Side chains at the interface of a minibinder and a rhodanese domain

The starting design is a helical minibinder of 77 residues, set against a rhodanese domain-containing protein from Peronosporaceae. All structures and binding outcomes described here come from computation, not measurement.

Target sequence: MELPIGYMQPPRYIEPSALAEILRNPDLSAKRPLIIDVRDSDYAGGHIRTAVNIPEENFMDDDDVDALVDKYKDQDAIVFHCMMSQVRGPSCAKRFKSRMEVVLEEATHTPRILILHGGYERFGMIYKGETDLIEMDD

Starting binder sequence: SFSKEERFAIFLVDAAYLFAKYAKKAIKAGNIKKAINAAKSFIKALEVLTRLYENGLIENIEEIFKKGIKLAIERNQ

Structure prediction before any mutation:
């Protein structure tokens, strides 16, 4: 039984400034990346505009992850993050990538899987008050 | 510092811990299908970890387990 390749090639990180540039300049890339915010109880208080909140518990069952892979298989890139991108964000990104490499083994295209360095804590601090990037829960 | 294989092994320990926790949660909630799926994932993670060890790809088992369990317990980082 061979080792899953996805677990041997961990997702790469993207810096807050690089993500912000992509979000502000959509004509510089083919498509805006999908942002998956995996926060749960700590999601309140603001999030990156356009991010989809899919809490970490949704990544614990392979059937659920396989459904997410199928749903988002046509994305150019998927950026995962949590509050600090030290535990939950990286875990979900690795699990998604692992299942993606199984589910999409025969595909000619797969999304790039990235982790937002510093999570929402860093991104939200840098871009505080910049409503084109941050959506607050008013 | 951990090699690429050791970092993967740490991830497997982290994942195994979480699968066991999730299986317990699913049992308590009466969701047998999710409990069985979590148990299968737990077993698979340990099988891959064992294969890494048997193939000589990892050697620092104690430190790998310590780090992996720490990650599983300290999740809001």
């Amino acid at each position: 039984m061979e080792l899953p390749i996805g677990y041997m090639q961990p997702p790469r990180y993207i810096e807050p400034s690089a993500l912000a540039e992509i979000l502000r300049n959509p004509d510089l890339s083919a498509k805006r990346p999908l942002i998956i915010d995996v926060r749960d109880s700590d999601y309140a208080g603001g999030h990156i505009r356009t991010a989809v909140n899919i809490p970490e518990e949704n990544f614990m069952d392979d059937d659920d992850v396989d459904a997410l892979v199928d749903k988002y298989k046509d994305q150019d890139a998927i950026v995962f993050h949590c509050m600090m991108s030290q535990v939950r964000g990286p875990s979900c990104a690795k699990r998604f990538k692992s299942r993606m490499e199984v589910v999409l083994e025969e595909a000619t295209h797969t999304p790039r899987i990235l982790i937002l360095h510093g999570g929402y804590e860093r991104f939200g601090m840098i871009y505080k008050g910049e409503t084109d990037l941050i959506e607050m829960d008013d | 510092s951990f090699s690429k294989e050791e970092r993967f092994a740490i991830f497997l320990v982290d994942a195994a811990y979480l699968f066991a926790k999730y299986a317990k949660k699913a049992i308590k909630a009466g969701n047998i299908k999710k409990a069985i799926n979590a148990a299968k994932s737990f077993i698979k993670a340990l099988e891959v970890l064992t294969r890494l060890y048997e193939n000589g790809l990892i050697e620092n088992i104690e430190e790998i387990f310590k780090k992996g369990i720490k990650l599983a317990i300290e999740r809001n980082q």

Along the binder's first helix, Phe8 and Phe11 lie against target Tyr7, Phe19 and Tyr22 cover target Met60, and Lys25 pairs with target Glu57. From the second helix, Lys34 and Asn37 meet an acidic patch formed by target Asp61, Asp63 and Asp64. In the terminal loop, Arg75 pairs with target Glu56 and Gln77 rests on target Val87. Residues belong to the binder unless marked as the target's.

Problem: What happens with methionine in place of Lys4 in the first helix and tyrosine in place of Leu52 in the second?

Solution: Predicted binding is essentially unchanged, and the starting design stays. Met4 still lies against target Met8 but lacks lysine's hydrogen bond to its backbone. Tyr52 gives up leucine's contact with target Leu3 and only grazes target Met8. Lys44 is no longer near target Arg99, so reduced repulsion may offset these losses.

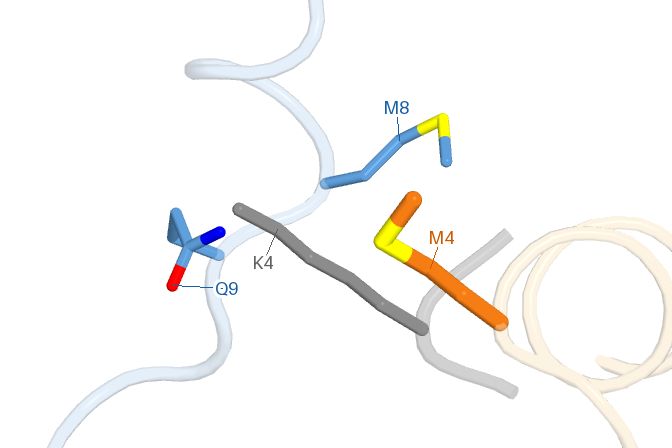
Methionine in place of Lys4 near target Met8 and Gln9, with the old side chain gray, the new one orange and target residues blue. The close-ups each come from a single predicted structure, whose polar contacts are dashed; some don't hold up in repeat predictions, and the text doesn't count them.

Problem: How does the first helix fare with aspartate in place of Phe11 and serine in place of Ala15?

Solution: Computed binding goes up sharply, and both edits are carried forward. Phe11 lay against target Tyr7 and Lys94, whereas Asp11 forms a salt bridge with that lysine. Position 15 has no steady contact before or after, and Lys44 again leaves the vicinity of target Arg99. The new charge pair is a plausible cause, though the edits are not separated.

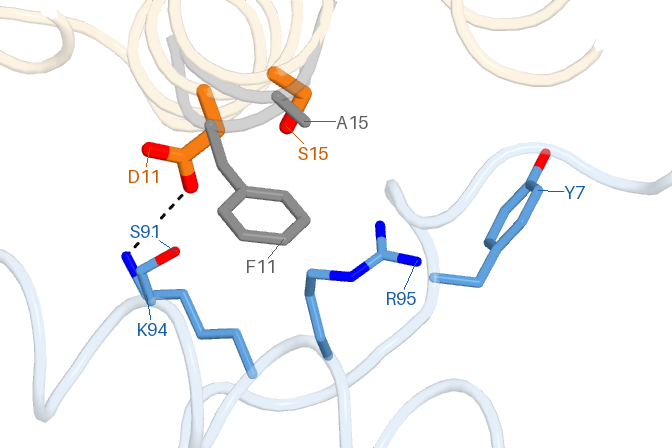
Aspartate in place of Phe11 and serine in place of Ala15, with target Tyr7, Ser91, Lys94 and Arg95.

Problem: What follows from methionine in place of Ser41 and threonine in place of Val48, both in the second helix?

Solution: Predicted binding is greatly reduced against the best design so far. Neither original residue has a steady target contact, and the variant cannot be placed reliably, so contacts do not explain the result.

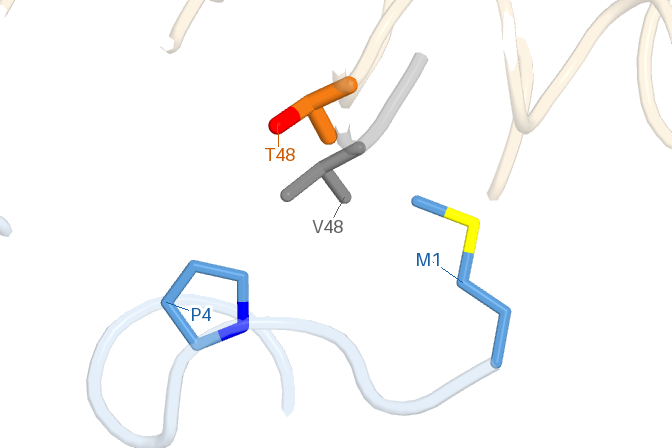
Threonine in place of Val48, with target Met1 and Pro4.

Problem: In the terminal loop, what is the effect of aspartate in place of Glu74 and alanine in place of Arg75?

Solution: The pair is predicted to be very damaging, leaving no dependable pose. Glu74 only brushed target Val87, but Arg75 paired with target Glu56 and lay against target Val87 and Arg88. Alanine has neither the charge nor the reach, which probably matters more than shortening the neighbouring acid.

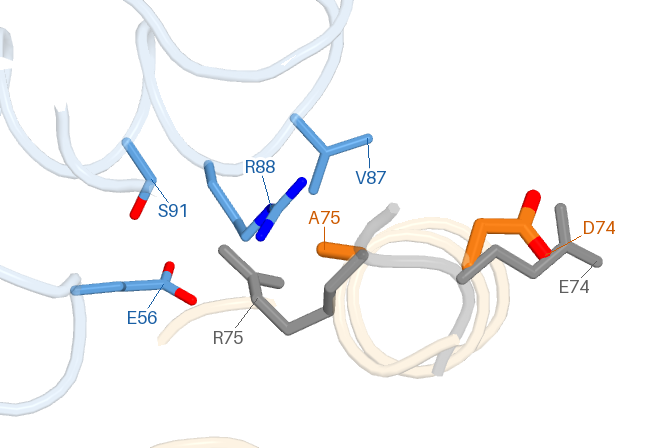
Alanine in place of Arg75 and aspartate in place of Glu74, overlaid on the earlier pose beside target Glu56, Val87 and Arg88.

Problem: Suppose the first helix carries valine in place of Lys4 and tyrosine in place of Phe19. What changes?

Solution: Predicted binding is improved, making this the best design so far. Lys4 had no steady partner in the preceding best, while Val4 meets target Leu3. Tyr19 keeps the ring against target Met60 and adds a hydrogen bond to target Arg95. Glu5 also gains contact with target Leu3, and Asp11 now touches and hydrogen-bonds to target Tyr7. Either edit, or both, may be responsible.

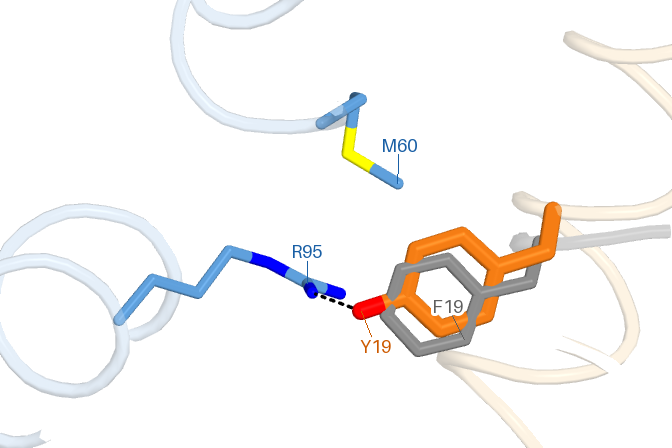
Tyrosine in place of Phe19, with target Met60 and Arg95.

Problem: What comes of glutamine in place of Arg7 in the first helix, together with tyrosine in place of Leu52?

Solution: Computed binding goes down. Position 7 only skims target Tyr7 either way. Tyr52 keeps leucine's contact with target Met1, adds target Leu3 and hydrogen-bonds to the backbone of target Glu2. These apparent gains leave the decline unexplained.

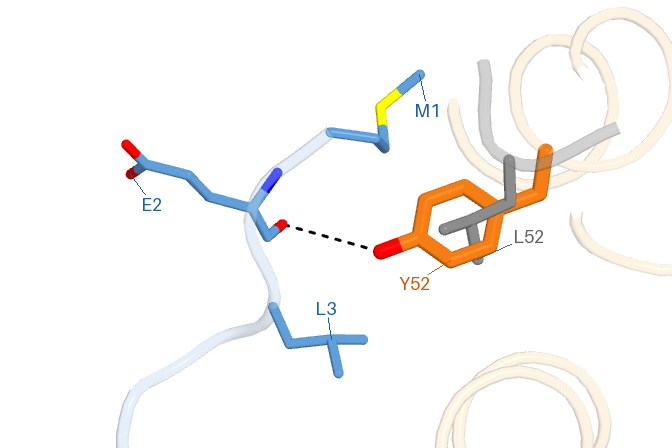
Tyrosine in place of Leu52, with target Met1, Glu2 and Leu3.

Problem: How does the design respond to isoleucine in place of Asp11 and methionine in place of Tyr22, along the first helix?

Solution: Predicted binding is greatly reduced, and no reliable pose emerges. Isoleucine cannot reproduce aspartate's salt bridge to target Lys94 or its hydrogen bond to target Tyr7. Methionine removes the ring that covered target Glu57 and Met60. Both losses could contribute.

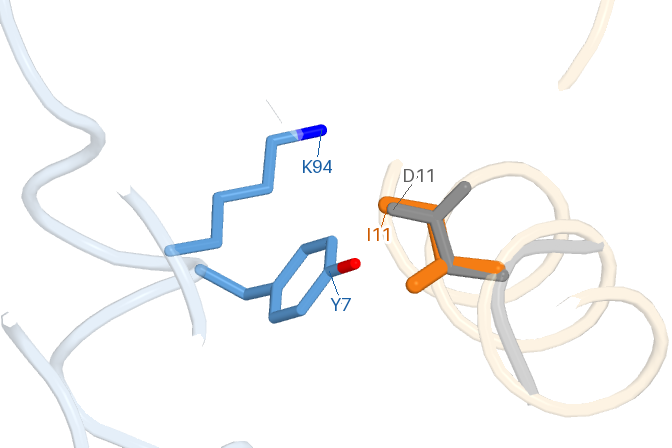
Isoleucine in place of Asp11, overlaid on the earlier pose beside target Tyr7 and Lys94.

Problem: What about lysine in place of Val4 and glutamate in place of Arg75, at opposite ends of the chain?

Solution: Computed binding goes down steeply, and the binder sits differently. Lys4 loses valine's contact with target Leu3. Glu75 merely grazes target Ser41, giving up arginine's links to target Glu56 and Arg88. An acid here would plausibly be repelled by target Glu56.

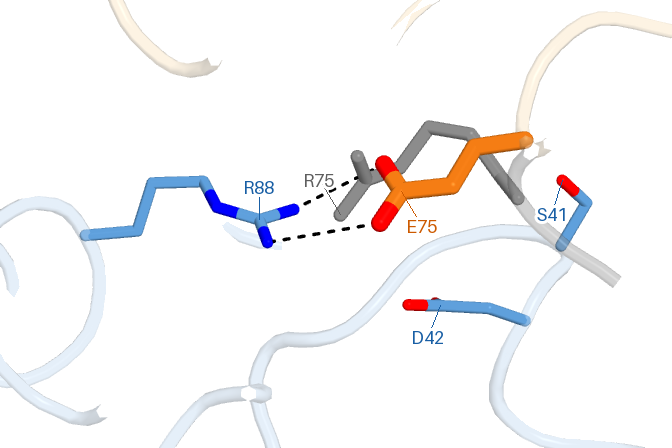
Glutamate in place of Arg75, with the old binder overlaid on the new pose near target Ser41, Asp42 and Arg88.

Problem: Where do glutamate in place of Tyr19 and tyrosine in place of Arg75 lead?

Solution: Together they are predicted to be very damaging, and the variant's placement is uncertain. Glutamate is a poor chemical substitute for a ring lying on target Met60, and neutral tyrosine cannot form a salt bridge with target Glu56. Either mismatch might account for the drop.

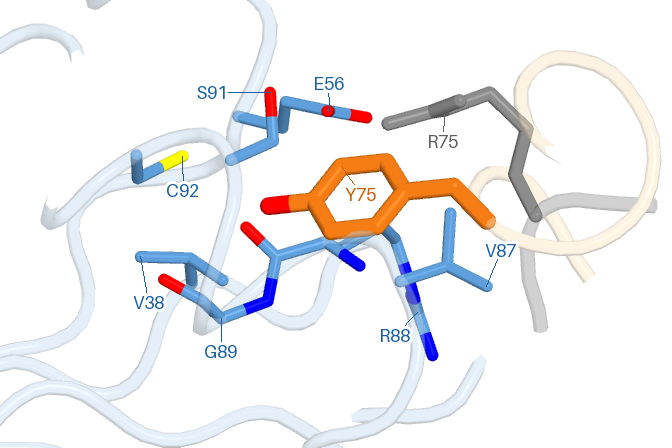
Tyrosine in place of Arg75, overlaid on the earlier pose near target Glu56, Val87 and Arg88.

Problem: What results from alanine in place of Phe8 in the first helix and aspartate in place of Lys34 in the second?

Solution: Computed binding goes far down, with no trustworthy pose. Phe8 covered target Leu3, Pro4 and Tyr7, a surface too broad for alanine. Lys34 paired with target Asp61 and Asp64, where aspartate would likely turn attraction into repulsion.

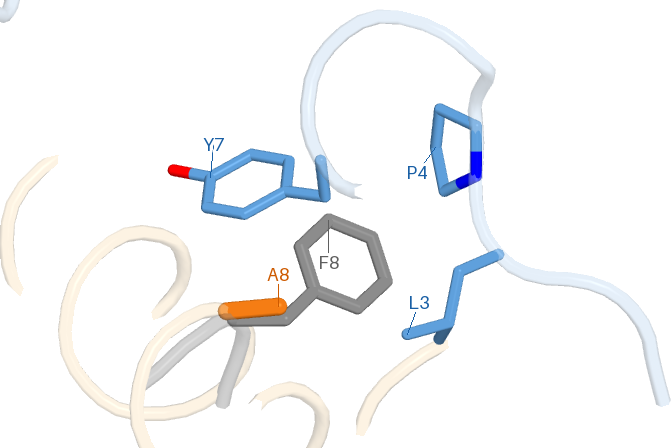
Alanine in place of Phe8, overlaid on the earlier pose beside target Leu3, Pro4 and Tyr7.

Problem: How does a variant fare with methionine in place of Val13 in the first helix and glutamate in place of Arg75?

Solution: Predicted binding is greatly reduced, and the pose is unresolved. Val13 had no steady target contact, whereas Arg75 paired with target Glu56. Charge reversal is the likelier cause, although methionine could also disturb the binder's own packing.

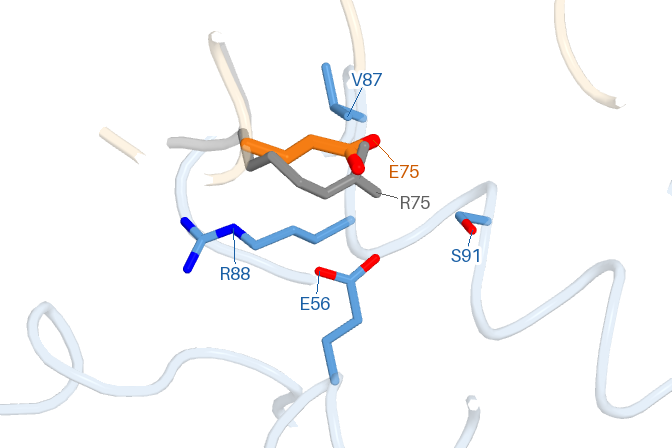
Glutamate in place of Arg75, overlaid on the earlier pose beside target Glu56, Val87 and Arg88.

Problem: What happens with glutamine in place of Leu18 in the first helix and proline in place of Glu74 in the loop?

Solution: Computed binding goes down sharply, and the pose changes. Leu18 rested on target Met60 and Glu74 brushed target Val87; now Gln18 hydrogen-bonds to target Ser41 and Pro74 lies against that same serine. Lost hydrophobic contact or a stiffened loop may be responsible.

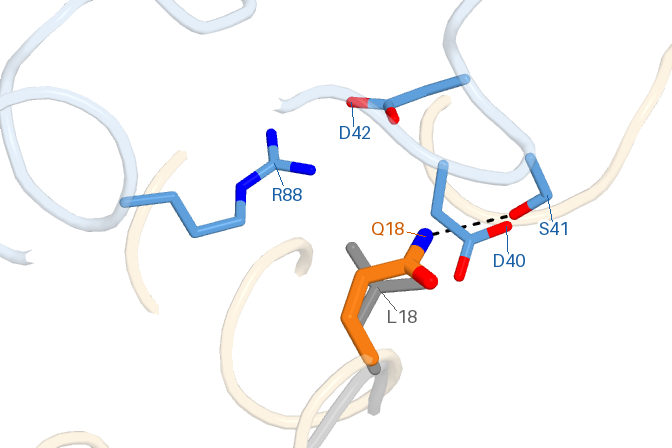
Glutamine in place of Leu18, with the old binder overlaid on the new pose near target Asp40, Ser41 and Asp42.

Problem: What is the effect of arginine in place of Tyr22 alongside threonine in place of Val48?

Solution: The combination is predicted to be very damaging. Arg22 trades tyrosine's packing against target Glu57 and Met60 for salt bridges to target Glu57 and Asp61, and Tyr19 gains a hydrogen bond to the backbone of target Met60. However, Lys25 and Lys34 lose their salt bridges, suggesting that arginine competes for acids that already had partners. Position 48 still only grazes target Met1.

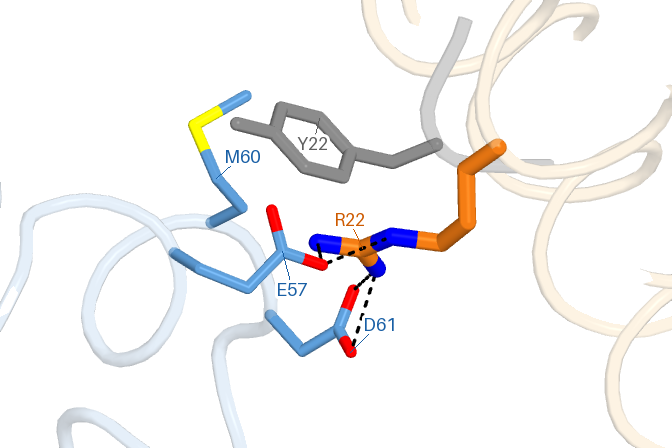
Arginine in place of Tyr22, with target Glu57, Met60 and Asp61.

Problem: Consider lysine in place of Asn37 in the second helix and asparagine in place of the terminal Gln77. What follows?

Solution: Predicted binding is greatly reduced. Lys37 exchanges hydrogen bonds to target Asp61 and Asp63 for a salt bridge to the former, while Lys34 loses both of its bridges. The shorter Asn77 gives up glutamine's packing and backbone hydrogen bonds along the target loop from Met84 to Val87. These losses seem to outweigh the gains, which include a hydrogen bond from Tyr19 to the backbone of target Met60.

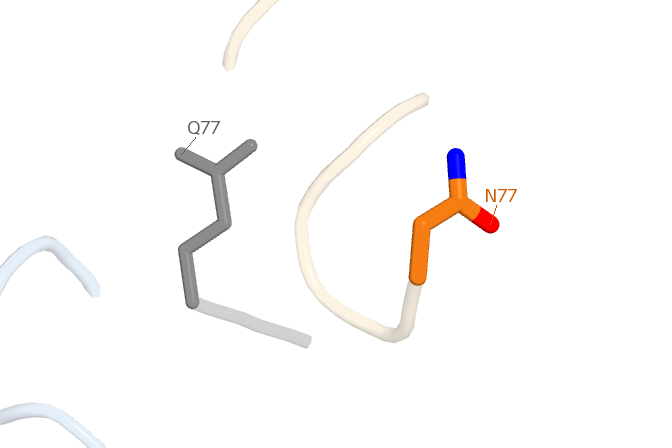
Asparagine in place of Gln77, with the old binder overlaid on the new pose.

Problem: How does the second helix fare with threonine in place of Val48 and glutamine in place of Asn55?

Solution: The pair is predicted to be advantageous, and both edits join the best design so far. Thr48 settles against target Met1, which valine only grazed, while position 55 stays in marginal contact with it. The closer fit may help, but neither edit is isolated. The earlier declines involving Thr48 thus probably reflect its companion edits.

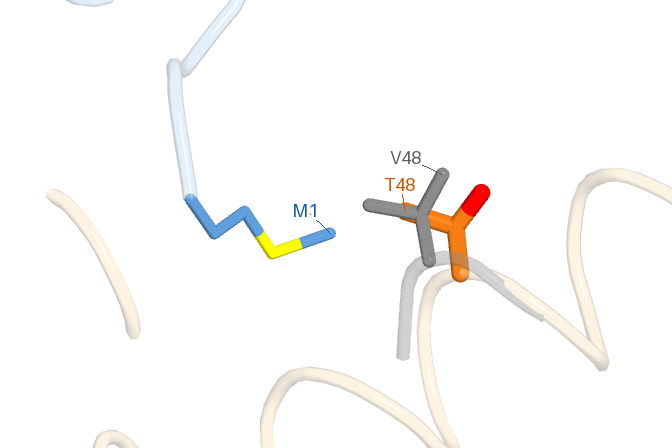
Threonine in place of Val48, with target Met1.

Problem: What comes of lysine in place of Val4 and glutamate in place of Asp11?

Solution: Computed binding goes down steeply, with the binder repositioned. Lys4 loses valine's contacts with target Leu3 and Tyr7. Glu11 leaves aspartate's partners, target Tyr7 and Lys94, for target Met84, Gln86 and Val87. Side-chain length may matter as well as charge at position 11, though the lysine clouds that inference.

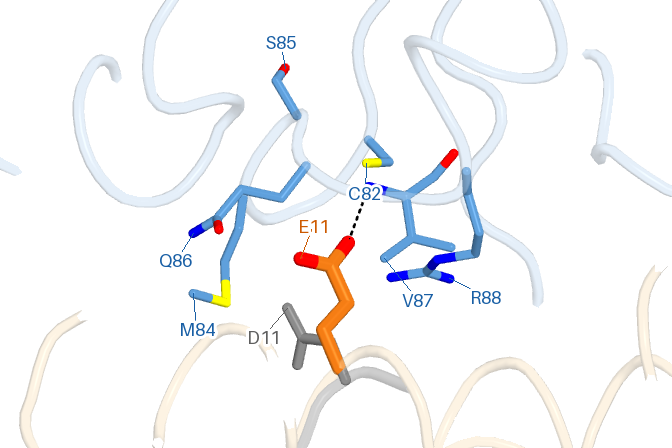
Glutamate in place of Asp11, with the old binder overlaid on the new pose near target Met84, Gln86 and Val87.

Problem: What if the loop carries lysine in place of Arg75 and arginine in place of Gln77?

Solution: Predicted binding is greatly reduced. Lys75 keeps the contacts with target Arg88 but loses the salt bridge to target Glu56, which may require arginine's longer, forked side chain. Arg77 still touches target Met84, but the backbone hydrogen bond shifts from target Val87 to Gln86. Elsewhere, Lys34 parts from target Asp61, and Asn37 from target Asp63.

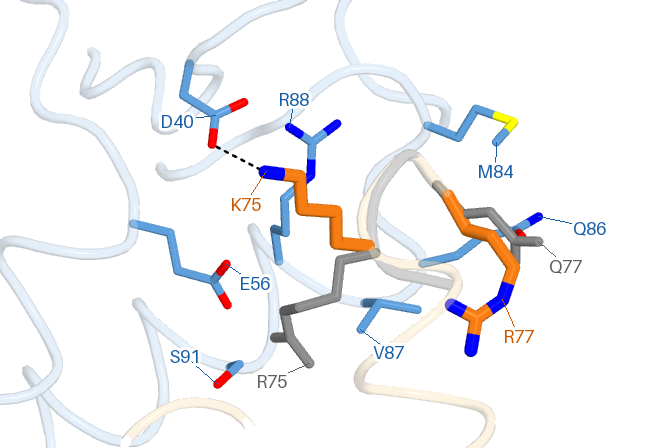
Lysine in place of Arg75 and arginine in place of Gln77, with target Glu56, Met84, Gln86, Val87 and Arg88.

Problem: How does the design respond to glycine in place of Asp11 and phenylalanine in place of Tyr22?

Solution: These edits are predicted to be very damaging, and the binder adopts another pose. Gly11 loses the bonds to target Tyr7 and Lys94, only skims target Val87, and may loosen the helix. Phe22 lies against target Glu56 and Glu57, giving up tyrosine's contact with target Met60.

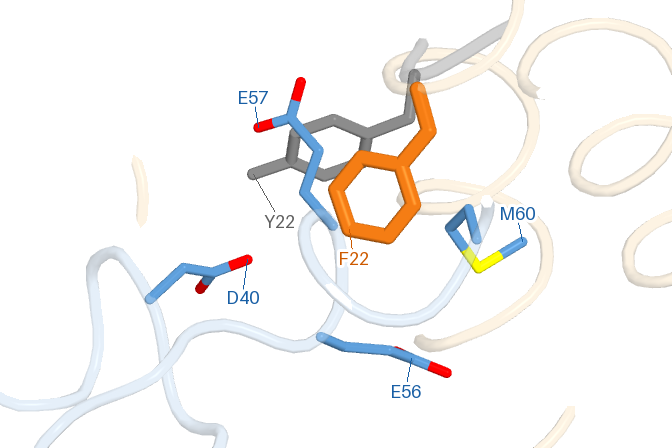
Phenylalanine in place of Tyr22, with the old binder overlaid on the new pose near target Glu56, Glu57 and Met60.

Problem: What results from threonine in place of Lys25 in the first helix and serine in place of Lys34 in the second?

Solution: Computed binding goes far down, and no dependable pose remains. Lys25 paired with target Glu57, and Lys34 with target Asp61 and Asp64. Short neutral side chains presumably leave this acidic surface without enough complementary charge.

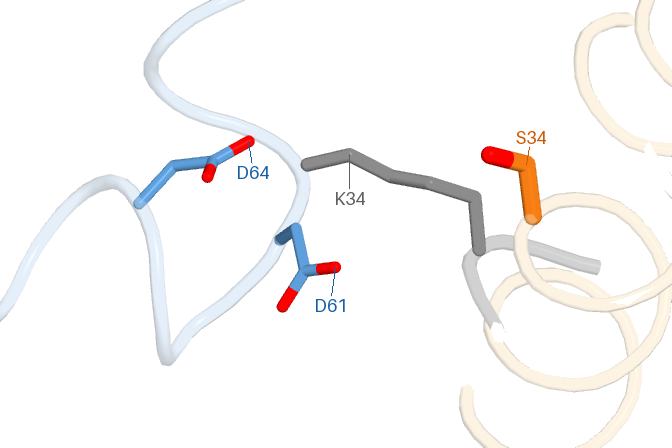
Serine in place of Lys34, with target Asp61 and Asp64.

The best design overall carries Val4, Asp11, Ser15, Tyr19, Thr48 and Gln55. Its predicted binding is greatly improved over the start, and its interface is modelled with confidence.

Final binder sequence: SFSVEERFAIDLVDSAYLYAKYAKKAIKAGNIKKAINAAKSFIKALETLTRLYEQGLIENIEEIFKKGIKLAIERNQ

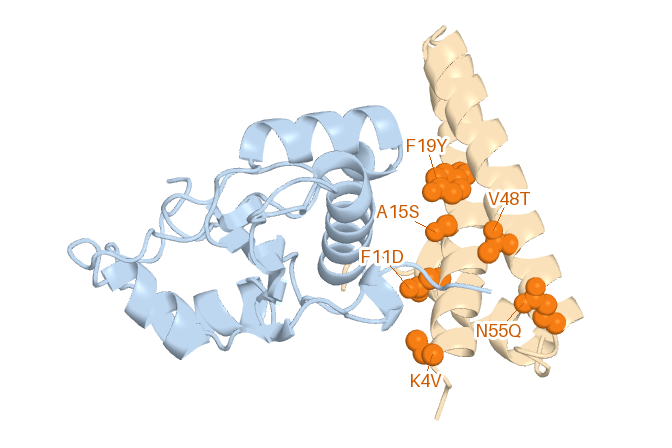
The whole final complex, with the target pale blue, the binder pale orange and side chains that differ from the start as orange spheres.

Because the edits come in pairs, preferences at single positions are inferences. Near the target's amino terminus, the predictions favor compact Val4 and aromatic Phe8 against target Leu3 and Tyr7, with Thr48 and Leu52 against target Met1. They favor a short acid at position 11, reaching target Lys94 and Tyr7. Leu18, Tyr19 and Tyr22 supply hydrophobic surface around target Met60, while Ser15 and Tyr19 offer hydrogen bonds to target Arg95.

Across the target's acidic surface, the predictions favor lysines at positions 25 and 34, neutral Asn37 beside target Asp61 and Asp63, and arginine at position 75 for target Glu56, with Gln77 lying along the nearby target loop. They disfavor removing or reversing these charges, stripping hydrophobic side chains from the interface, and adding positive residues that compete with existing salt bridges.